Mutating a minibinder against a bacterial transposase domain

The target is a bacterial transposase IS200-like domain-containing protein.

Target sequence: MSNKFKNKYRIKSARLQNWDYGSNGMYFITICTQNREHFFGEIIDGKMQLTEIGKMAEKYWHEIPEHFPFVKLGKFVVMPNHMHGIIIIDKMDDAPAMVETQNFASLRTTASSKNKFGPQSKNLASIVRGYKIGVTKNARKINANFGWQSRFHDHIIRNNKSFNNISNYIINNPKKWDEDKFYNKN

Starting binder sequence: NIEEIAEKFVKKIIKKFKKKDAEELVKDFDDKILEELVKEFKGDVEEFYKFIDELYDKLTDYAFDELDDEESIKFIHAMIDLIMRLEELYER

Co-folded model of the target and the binder:
Amino acid sequence: MSNKFKNKYRIKSARLQNWDYGSNGMYFITICTQNREHFFGEIIDGKMQLTEIGKMAEKYWHEIPEHFPFVKLGKFVVMPNHMHGIIIIDKMDDAPAMVETQNFASLRTTASSKNKFGPQSKNLASIVRGYKIGVTKNARKINANFGWQSRFHDHIIRNNKSFNNISNYIINNPKKWDEDKFYNKN
Amino acid sequence: NIEEIAEKFVKKIIKKFKKKDAEELVKDFDDKILEELVKEFKGDVEEFYKFIDELYDKLTDYAFDELDDEESIKFIHAMIDLIMRLEELYER
């Protein structure tokens, strides 16, 4: 039942020592385009047909670990007006090395030398902001109207079952949705 | 409080989904209903975004804990549509 899940989800109060909620974790990420515009393409026959901007959204996602060495990536999909991805933060192995990645967007915006609150949630926001900026700079060379919604959405993945379910959702998203629409229209 | 408002709305969304399909769910939450909900947060943008975060998180939990693969795709697409519309209406 959801009560047991909620207790596990609010683990930071039970493990509240310092960082549990975002230290090393897996995050299901959703980022939407401005005004629900189909900047990334369309789904045709259960397959996502990417525009050049959609290809940039895919490219810069896969480049995230080059800017944030403590990040590993799970499954990723670009939909016409949003994307889903899994970001895995594993700082216990490489925490001291992240200084190089701060000279980008995170240095300017985080004021990280003064910030004492939830470092992992700030890391996630910095990662996503860098991704969004990289895509926007290049997409606007093609379409000056390109934009993201101002925020992103995250969900903490707390166990292997949920990780697998979310991964399967990402992999099968275009195929299953197109398949259902085709069936229902008949 | 925000958590209670979000939980009430989450329960309403889930109930409608169980009785209907995802396409009907989105139609049942027309812009008039969403505008009324948004008005409860006018004057406090931080509370609105906390509500959105709670809504997203609880609905995502439901989708991946309770629904099979086919239903979860339909539900998540409906959830994304509703959340995007809520944010657009709030920022208008």

All structures and binding outcomes here come from computation, and none has been measured.

What happens when the starting binder takes D65N in helix 4 together with D69L in helix 5? Neither aspartate has a steady contact with the target. The pair ranks better and becomes the current lead. Leu69 rests against target Asn168, Tyr169 and Asn172, while Asn65 grazes target Asn159, Lys161 and Ser162. Elsewhere, binder Glu87 gains a hydrogen bond to target His153, and binder Asp61 loses one to target His155. Uncharged side chains may suit this surface, though the credit cannot be divided between the mutations.

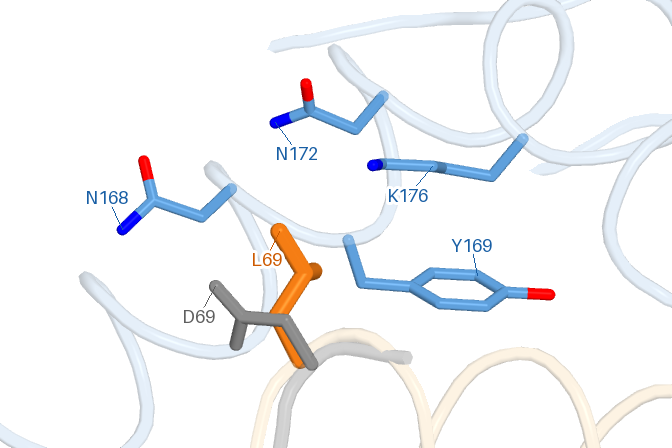
D69L is shown with target Asn168, Tyr169, Asn172 and Lys176, with the old side chain gray, the new one orange and the target's residues blue. Each close-up shows one of several predicted models, with close polar atoms joined by dashes; the description keeps to bonds found in a majority of the models.

How does the current lead respond to Y49F and D81E? Tyr49, in helix 4, lies against target Arg151; Asp81, in helix 5, forms a salt bridge with target Arg36 and touches target Phe182. The combination is computed to be strongly unfavorable and is dropped. No reliable binding pose emerges, so there are no new contacts to interpret, and this trial alone cannot separate the missing hydroxyl from the longer acid.

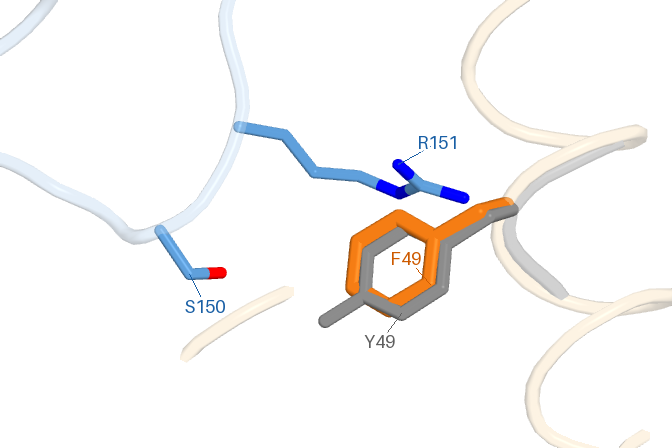
Y49F is shown with target Ser150 and Arg151, the two designs superimposed.

What does E87V do in helix 5, where Glu87 hydrogen-bonds to target His153? It ranks better and joins the current lead. Val87 sits against target Gln149, and binder Glu46 gains a salt bridge with target Arg151. A compact nonpolar group probably costs less to bury here than a carboxylate, which could outweigh the lost hydrogen bond.

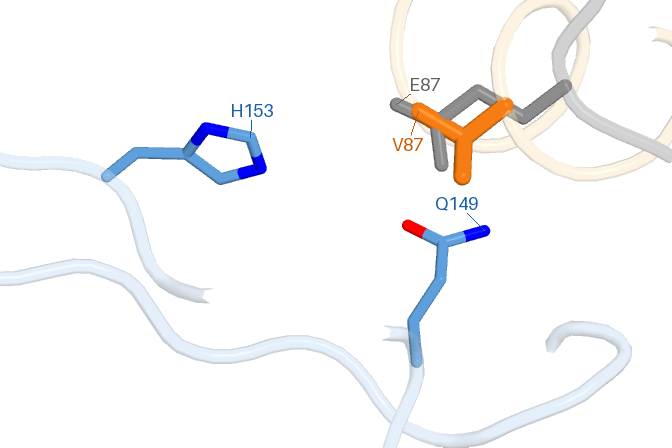
E87V is shown with target Gln149 and His153.

Ser72, also in helix 5, only brushes target Tyr169, so what follows from S72I? The mutation is computed to be favorable and is carried forward. Ile72 contacts both Asn165 and Tyr169 of the target, likely filling space that serine leaves open. Binder Asn65 also gains a hydrogen bond to target Asn159 and binder His77 meets target Tyr183, although binder Ile80 loses touch with target His82.

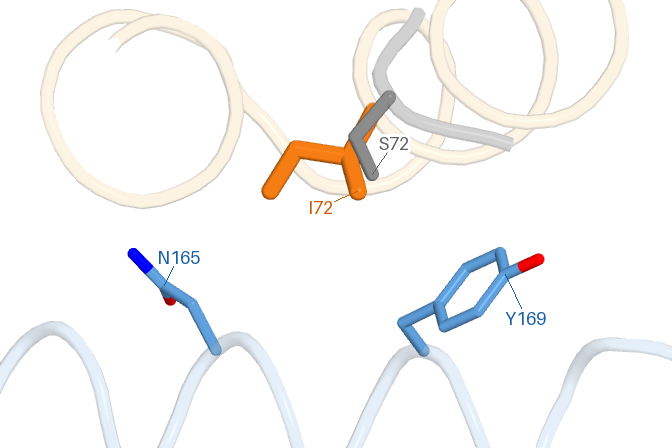
S72I is shown with target Asn165 and Tyr169.

What is the effect of Y56F in helix 4? Tyr56 hydrogen-bonds to target Thr30 and nestles among target Phe28, Thr30, His153, Asp154 and His155. The variant ranks worse and is set aside. Phe56 keeps Phe28, His153 and His155 but cannot make the hydrogen bond. The binder shifts, gaining contacts around target Asn173, Lys176 and Glu179 while its Glu46 and Tyr49 leave target Arg151. The hydroxyl appears to help fix the binder's position on the target's strands.

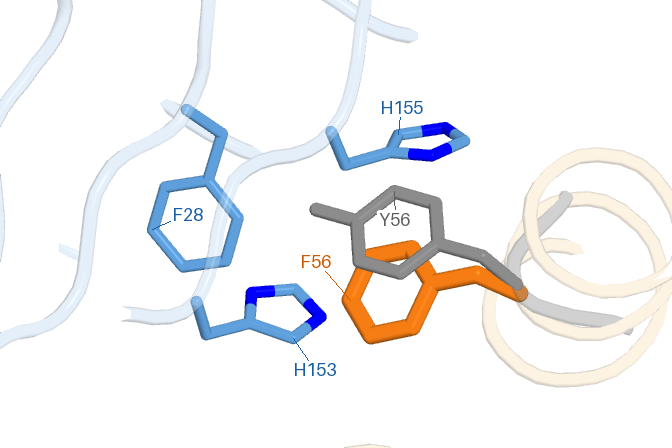
Y56F is shown with target Phe28, His153 and His155, the two designs superimposed.

How does L69Q fare, given that Leu69 now leans on target Asn168 and Asn172? It ranks about level with the current lead, which keeps leucine. Gln69 still touches Asn168 and forms hydrogen bonds with target Asn165, including its backbone. Polar bonding seems to be an even trade for nonpolar contact on this asparagine-rich helix.

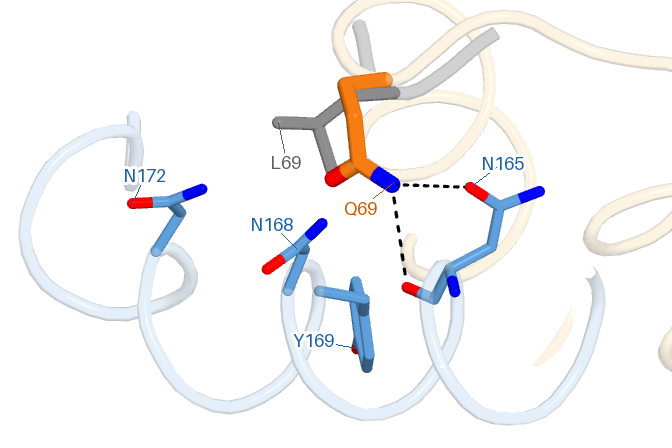
L69Q is shown with target Asn165, Asn168, Tyr169 and Asn172.

What comes of T60S, at a helix 4 residue that touches target Phe28 and His155? The change is computed to be roughly neutral and is not adopted. Ser60 retains only His155, while binder Ile80 picks up target His84. The threonine methyl group apparently contributes little, perhaps because binder Tyr56 and Phe64 also cover target Phe28.

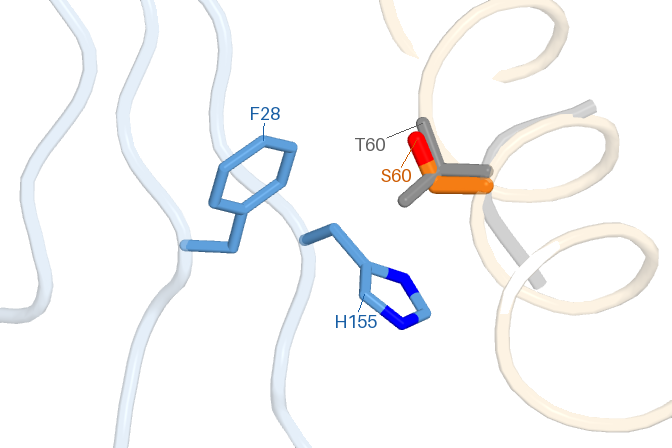
T60S is shown with target Phe28 and His155.

What if L69K replaces the leucine that lies against target Asn168 and Asn172? This variant ranks far worse, and leucine stays. Lys69 hardly reaches Asn172, and the binder moves, forming some new contacts but losing those with target Arg151 and the one between its Tyr56 and target Phe28. Since leucine and glutamine both serve, the positive charge is the likely problem, possibly because target Lys176 is nearby.

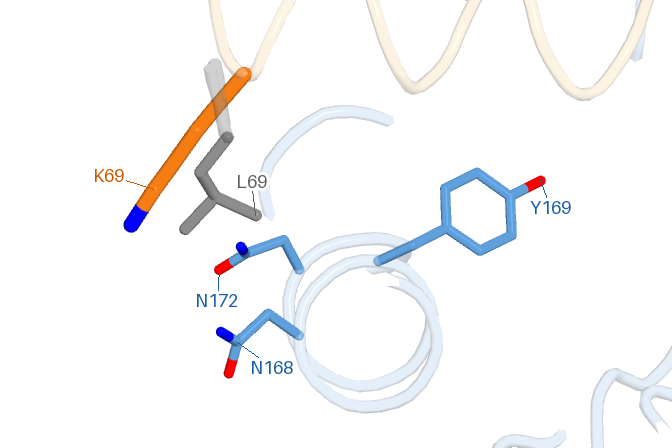
L69K is shown with target Asn168, Tyr169 and Asn172.

Leu67, in the loop between helices 4 and 5, makes only glancing contact with target Asn165; how does L67I compare? It is computed to be unfavorable and is discarded. Ile67 has no steady target contact, binder Asn65 loses its hydrogen bond to target Asn159, and binder Leu69 leaves target Asn168 and Asn172. Branching next to the backbone may reshape the loop that positions these neighbors.

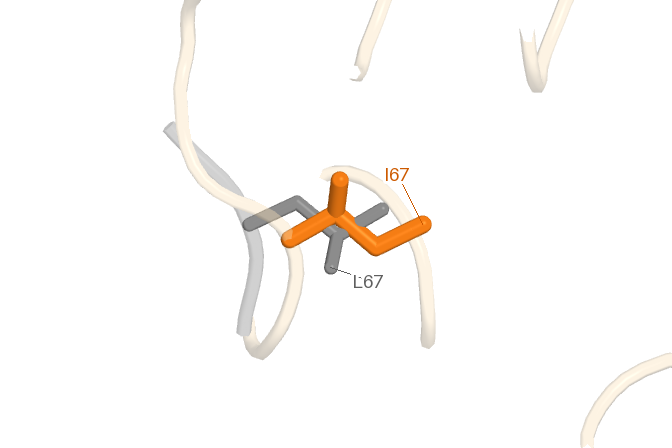
L67I is shown in close-up on the binder.

What does D61E change in helix 4, where Asp61 touches target His155 and pairs with target Arg158? The ranking hardly moves, so aspartate remains. Glu61 preserves both interactions and adds a hydrogen bond to His155. Either acid seems able to reach the flexible arginine, and the extra bond brings no evident gain.

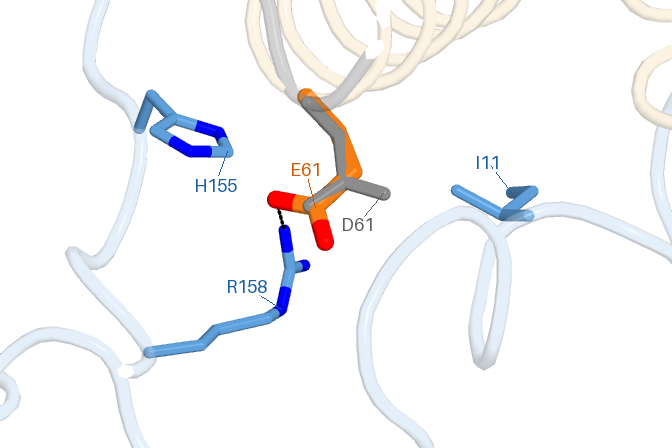
D61E is shown with target Ile11, His155 and Arg158.

How does E54L play out at a helix 4 position with no steady target contact? It is computed to be about neutral and is left out. Leu54 finds no partner either, and binder Glu23 loses contact with target Phe182. A nonpolar side chain presumably offers little without a surface to cover.

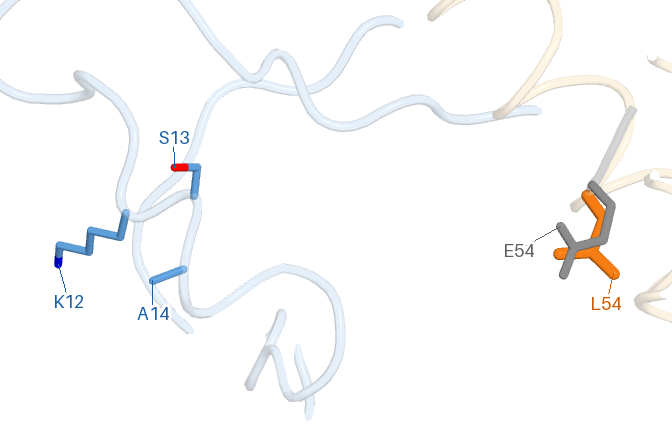
E54L is shown with target Lys12, Ser13 and Ala14.

What results from combining I73H and I80T in helix 5? Ile73 lies against target Tyr169 and Lys176, and Ile80 against target Thr30. The pair ranks much worse and is not kept. His73 holds both contacts and adds target Asn172, but Thr80 merely skims target Cys32. Binder Tyr56, Leu69 and Ile83 lose target Phe28, Asn172 and His153, respectively. Making both positions polar probably loosens the nonpolar packing, although neither mutation is tested alone.

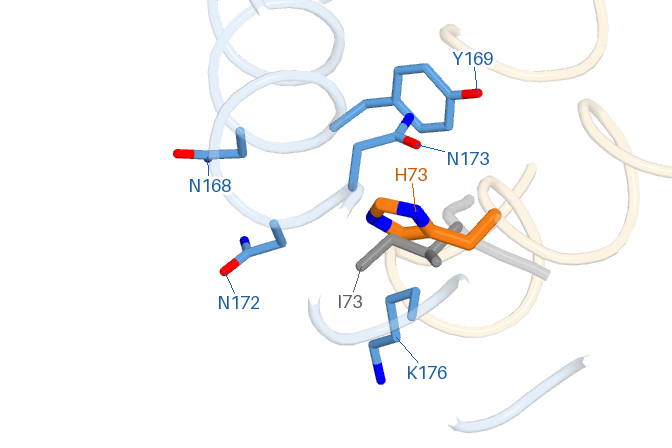
I73H is shown with target Asn168, Tyr169, Asn172, Asn173 and Lys176.

What happens when Y56F is paired with K58E, also in helix 4? Tyr56 has its hydrogen bond to target Thr30 and its contacts along the strands, whereas Lys58 has no steady partner. Together they are computed to be unfavorable, and the current lead stands. Glu58 makes no steady contact, and the binder shifts with the same gains and losses seen for Y56F alone. The missing hydroxyl is the likely cause, with no apparent rescue from the charge reversal.

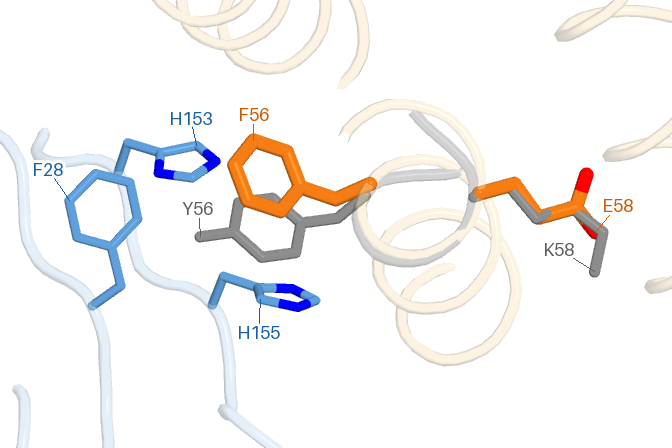
Y56F and K58E are shown with target Phe28, His153 and His155, the two designs superimposed.

Asp53, in helix 4, now just grazes target Phe152, so what does D53N do? It ranks about the same and is not taken up. Asn53 lightly touches target Phe152 and His153, binder Thr60 gains a hydrogen bond to target His155, and binder Ile80 meets target His82 and His84. The charge looks dispensable, plausibly because Asp53 has no salt bridge in the current lead.

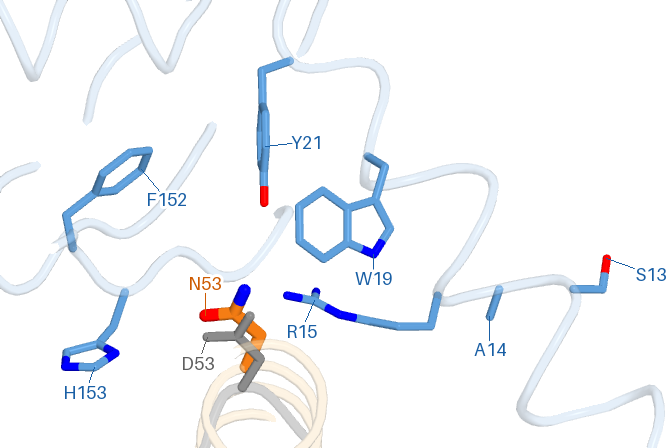
D53N is shown with target Ser13, Ala14, Arg15, Trp19, Tyr21, Phe152 and His153.

How does D81E do by itself, replacing the aspartate that pairs with target Arg36? It is computed to make little difference, and Asp81 stays. Glu81 keeps the salt bridge; contacts with target His82 and His84 appear, while others with target Phe182 and Tyr183 vanish. Either acid seems adequate. That casts suspicion on Y49F in the earlier double mutation, though the lead has changed since then and Y49F is never isolated.

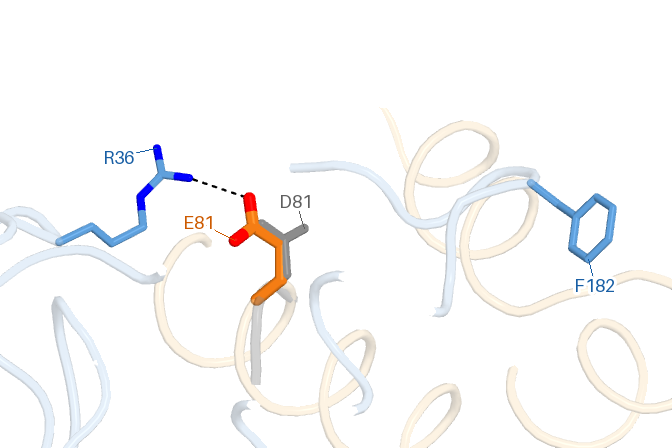
D81E is shown with target Arg36 and Phe182.

What do I72L and I73Y do together? Both isoleucines touch target Tyr169, with Ile72 also reaching target Asn165 and Ile73 target Lys176. The variant ranks worse, so both are retained. Leu72 keeps only Tyr169, while Tyr73 adds target Asn172, Asn173 and a hydrogen bond to the backbone of target Asn168. Meanwhile, binder Leu69 loses its contacts and binder Asn65 loses a backbone hydrogen bond with target Lys161. The bulky ring may crowd its neighbors, or leucine may fit less snugly.

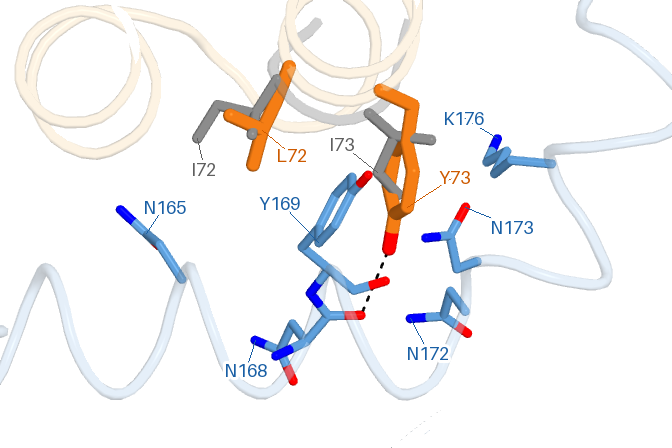
I72L and I73Y are shown with target Asn165, Asn168, Tyr169, Asn172, Asn173 and Lys176.

What about E3S in helix 1, where Glu3 has no steady target contact? The ranking is essentially unchanged, as is the current lead. Ser3 does not engage the target either, consistent with a position outside the interface.

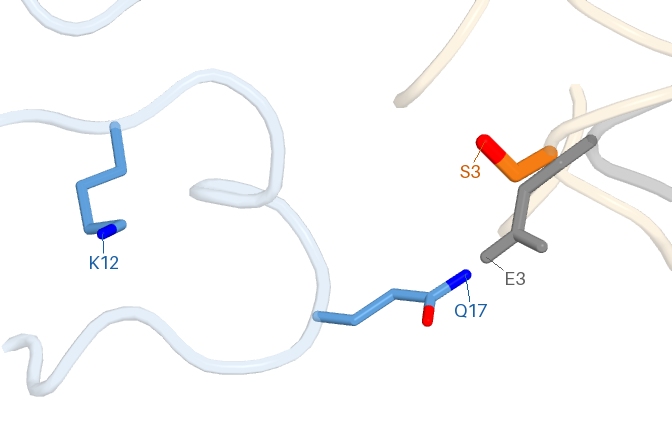
E3S is shown with target Lys12 and Gln17.

How does the binder take E54Q with F64M in helix 4? Glu54 has no steady partner, while Phe64 sits among target Phe28, Asn165, Ile166 and Tyr169 and shares a backbone hydrogen bond with Asn165. The pair is computed to be strongly unfavorable and is dropped. Neither new residue holds a target contact, and the binder shifts, losing interactions with target Arg151, Asn159 and Phe182. Because position 54 tolerates leucine, F64M is the likelier cause: flexible methionine may not fill the pocket as a rigid ring does.

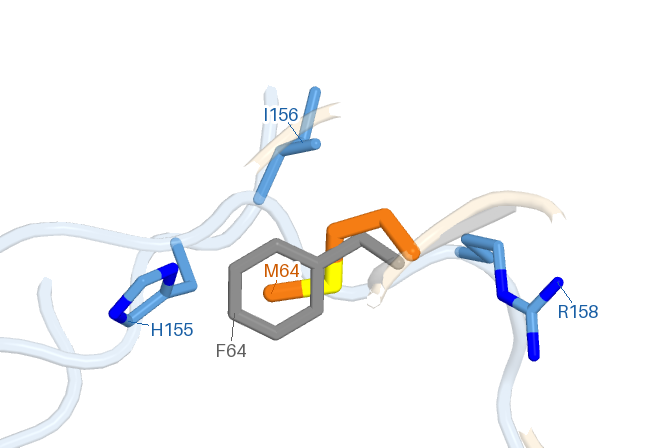
F64M is shown with target His155, Ile156 and Arg158, the two designs superimposed.

The best design overall carries D65N, D69L, S72I and E87V. It ranks far better than the starting binder, and its interface is predicted with confidence.

Final binder sequence: NIEEIAEKFVKKIIKKFKKKDAEELVKDFDDKILEELVKEFKGDVEEFYKFIDELYDKLTDYAFNELDLEEIIKFIHAMIDLIMRLVELYER

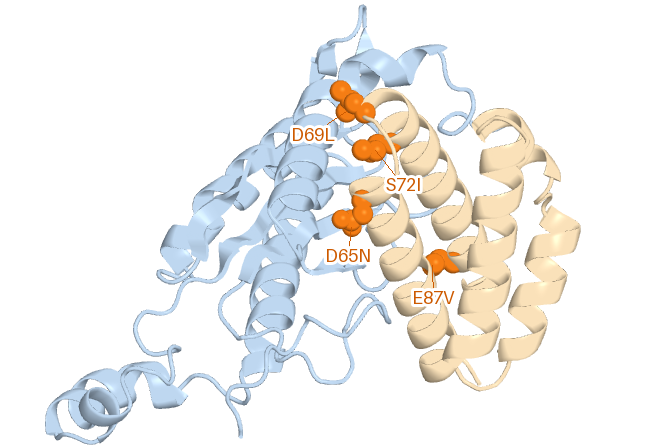
The final complex is shown with the target pale blue, the binder pale orange and the side chains that differ from the start as orange spheres.

The predictions favor an interface carried by binder helices 4 and 5. They prefer tyrosine at 56, whose hydroxyl reaches target Thr30, and isoleucine at 72 against target Tyr169. Position 69 takes uncharged leucine or glutamine, and 87 does better with valine than glutamate. Evidence from paired mutations also supports keeping aromatic Tyr49 and Phe64, nonpolar Ile73 and Ile80, and neutral Asn65.

Acidic binder residues complement the target's arginines: 46 meets Arg151, 57 and 61 meet Arg158, and 81 and 88 meet Arg36. Either acid serves at 61 and 81, and the single mutations at 3, 53, 54 and 60 change little. The predictions argue against lysine at 69, phenylalanine at 56 and isoleucine at loop position 67. They also suggest that extra hydrogen bonds offer little when they come at the expense of the surrounding fit.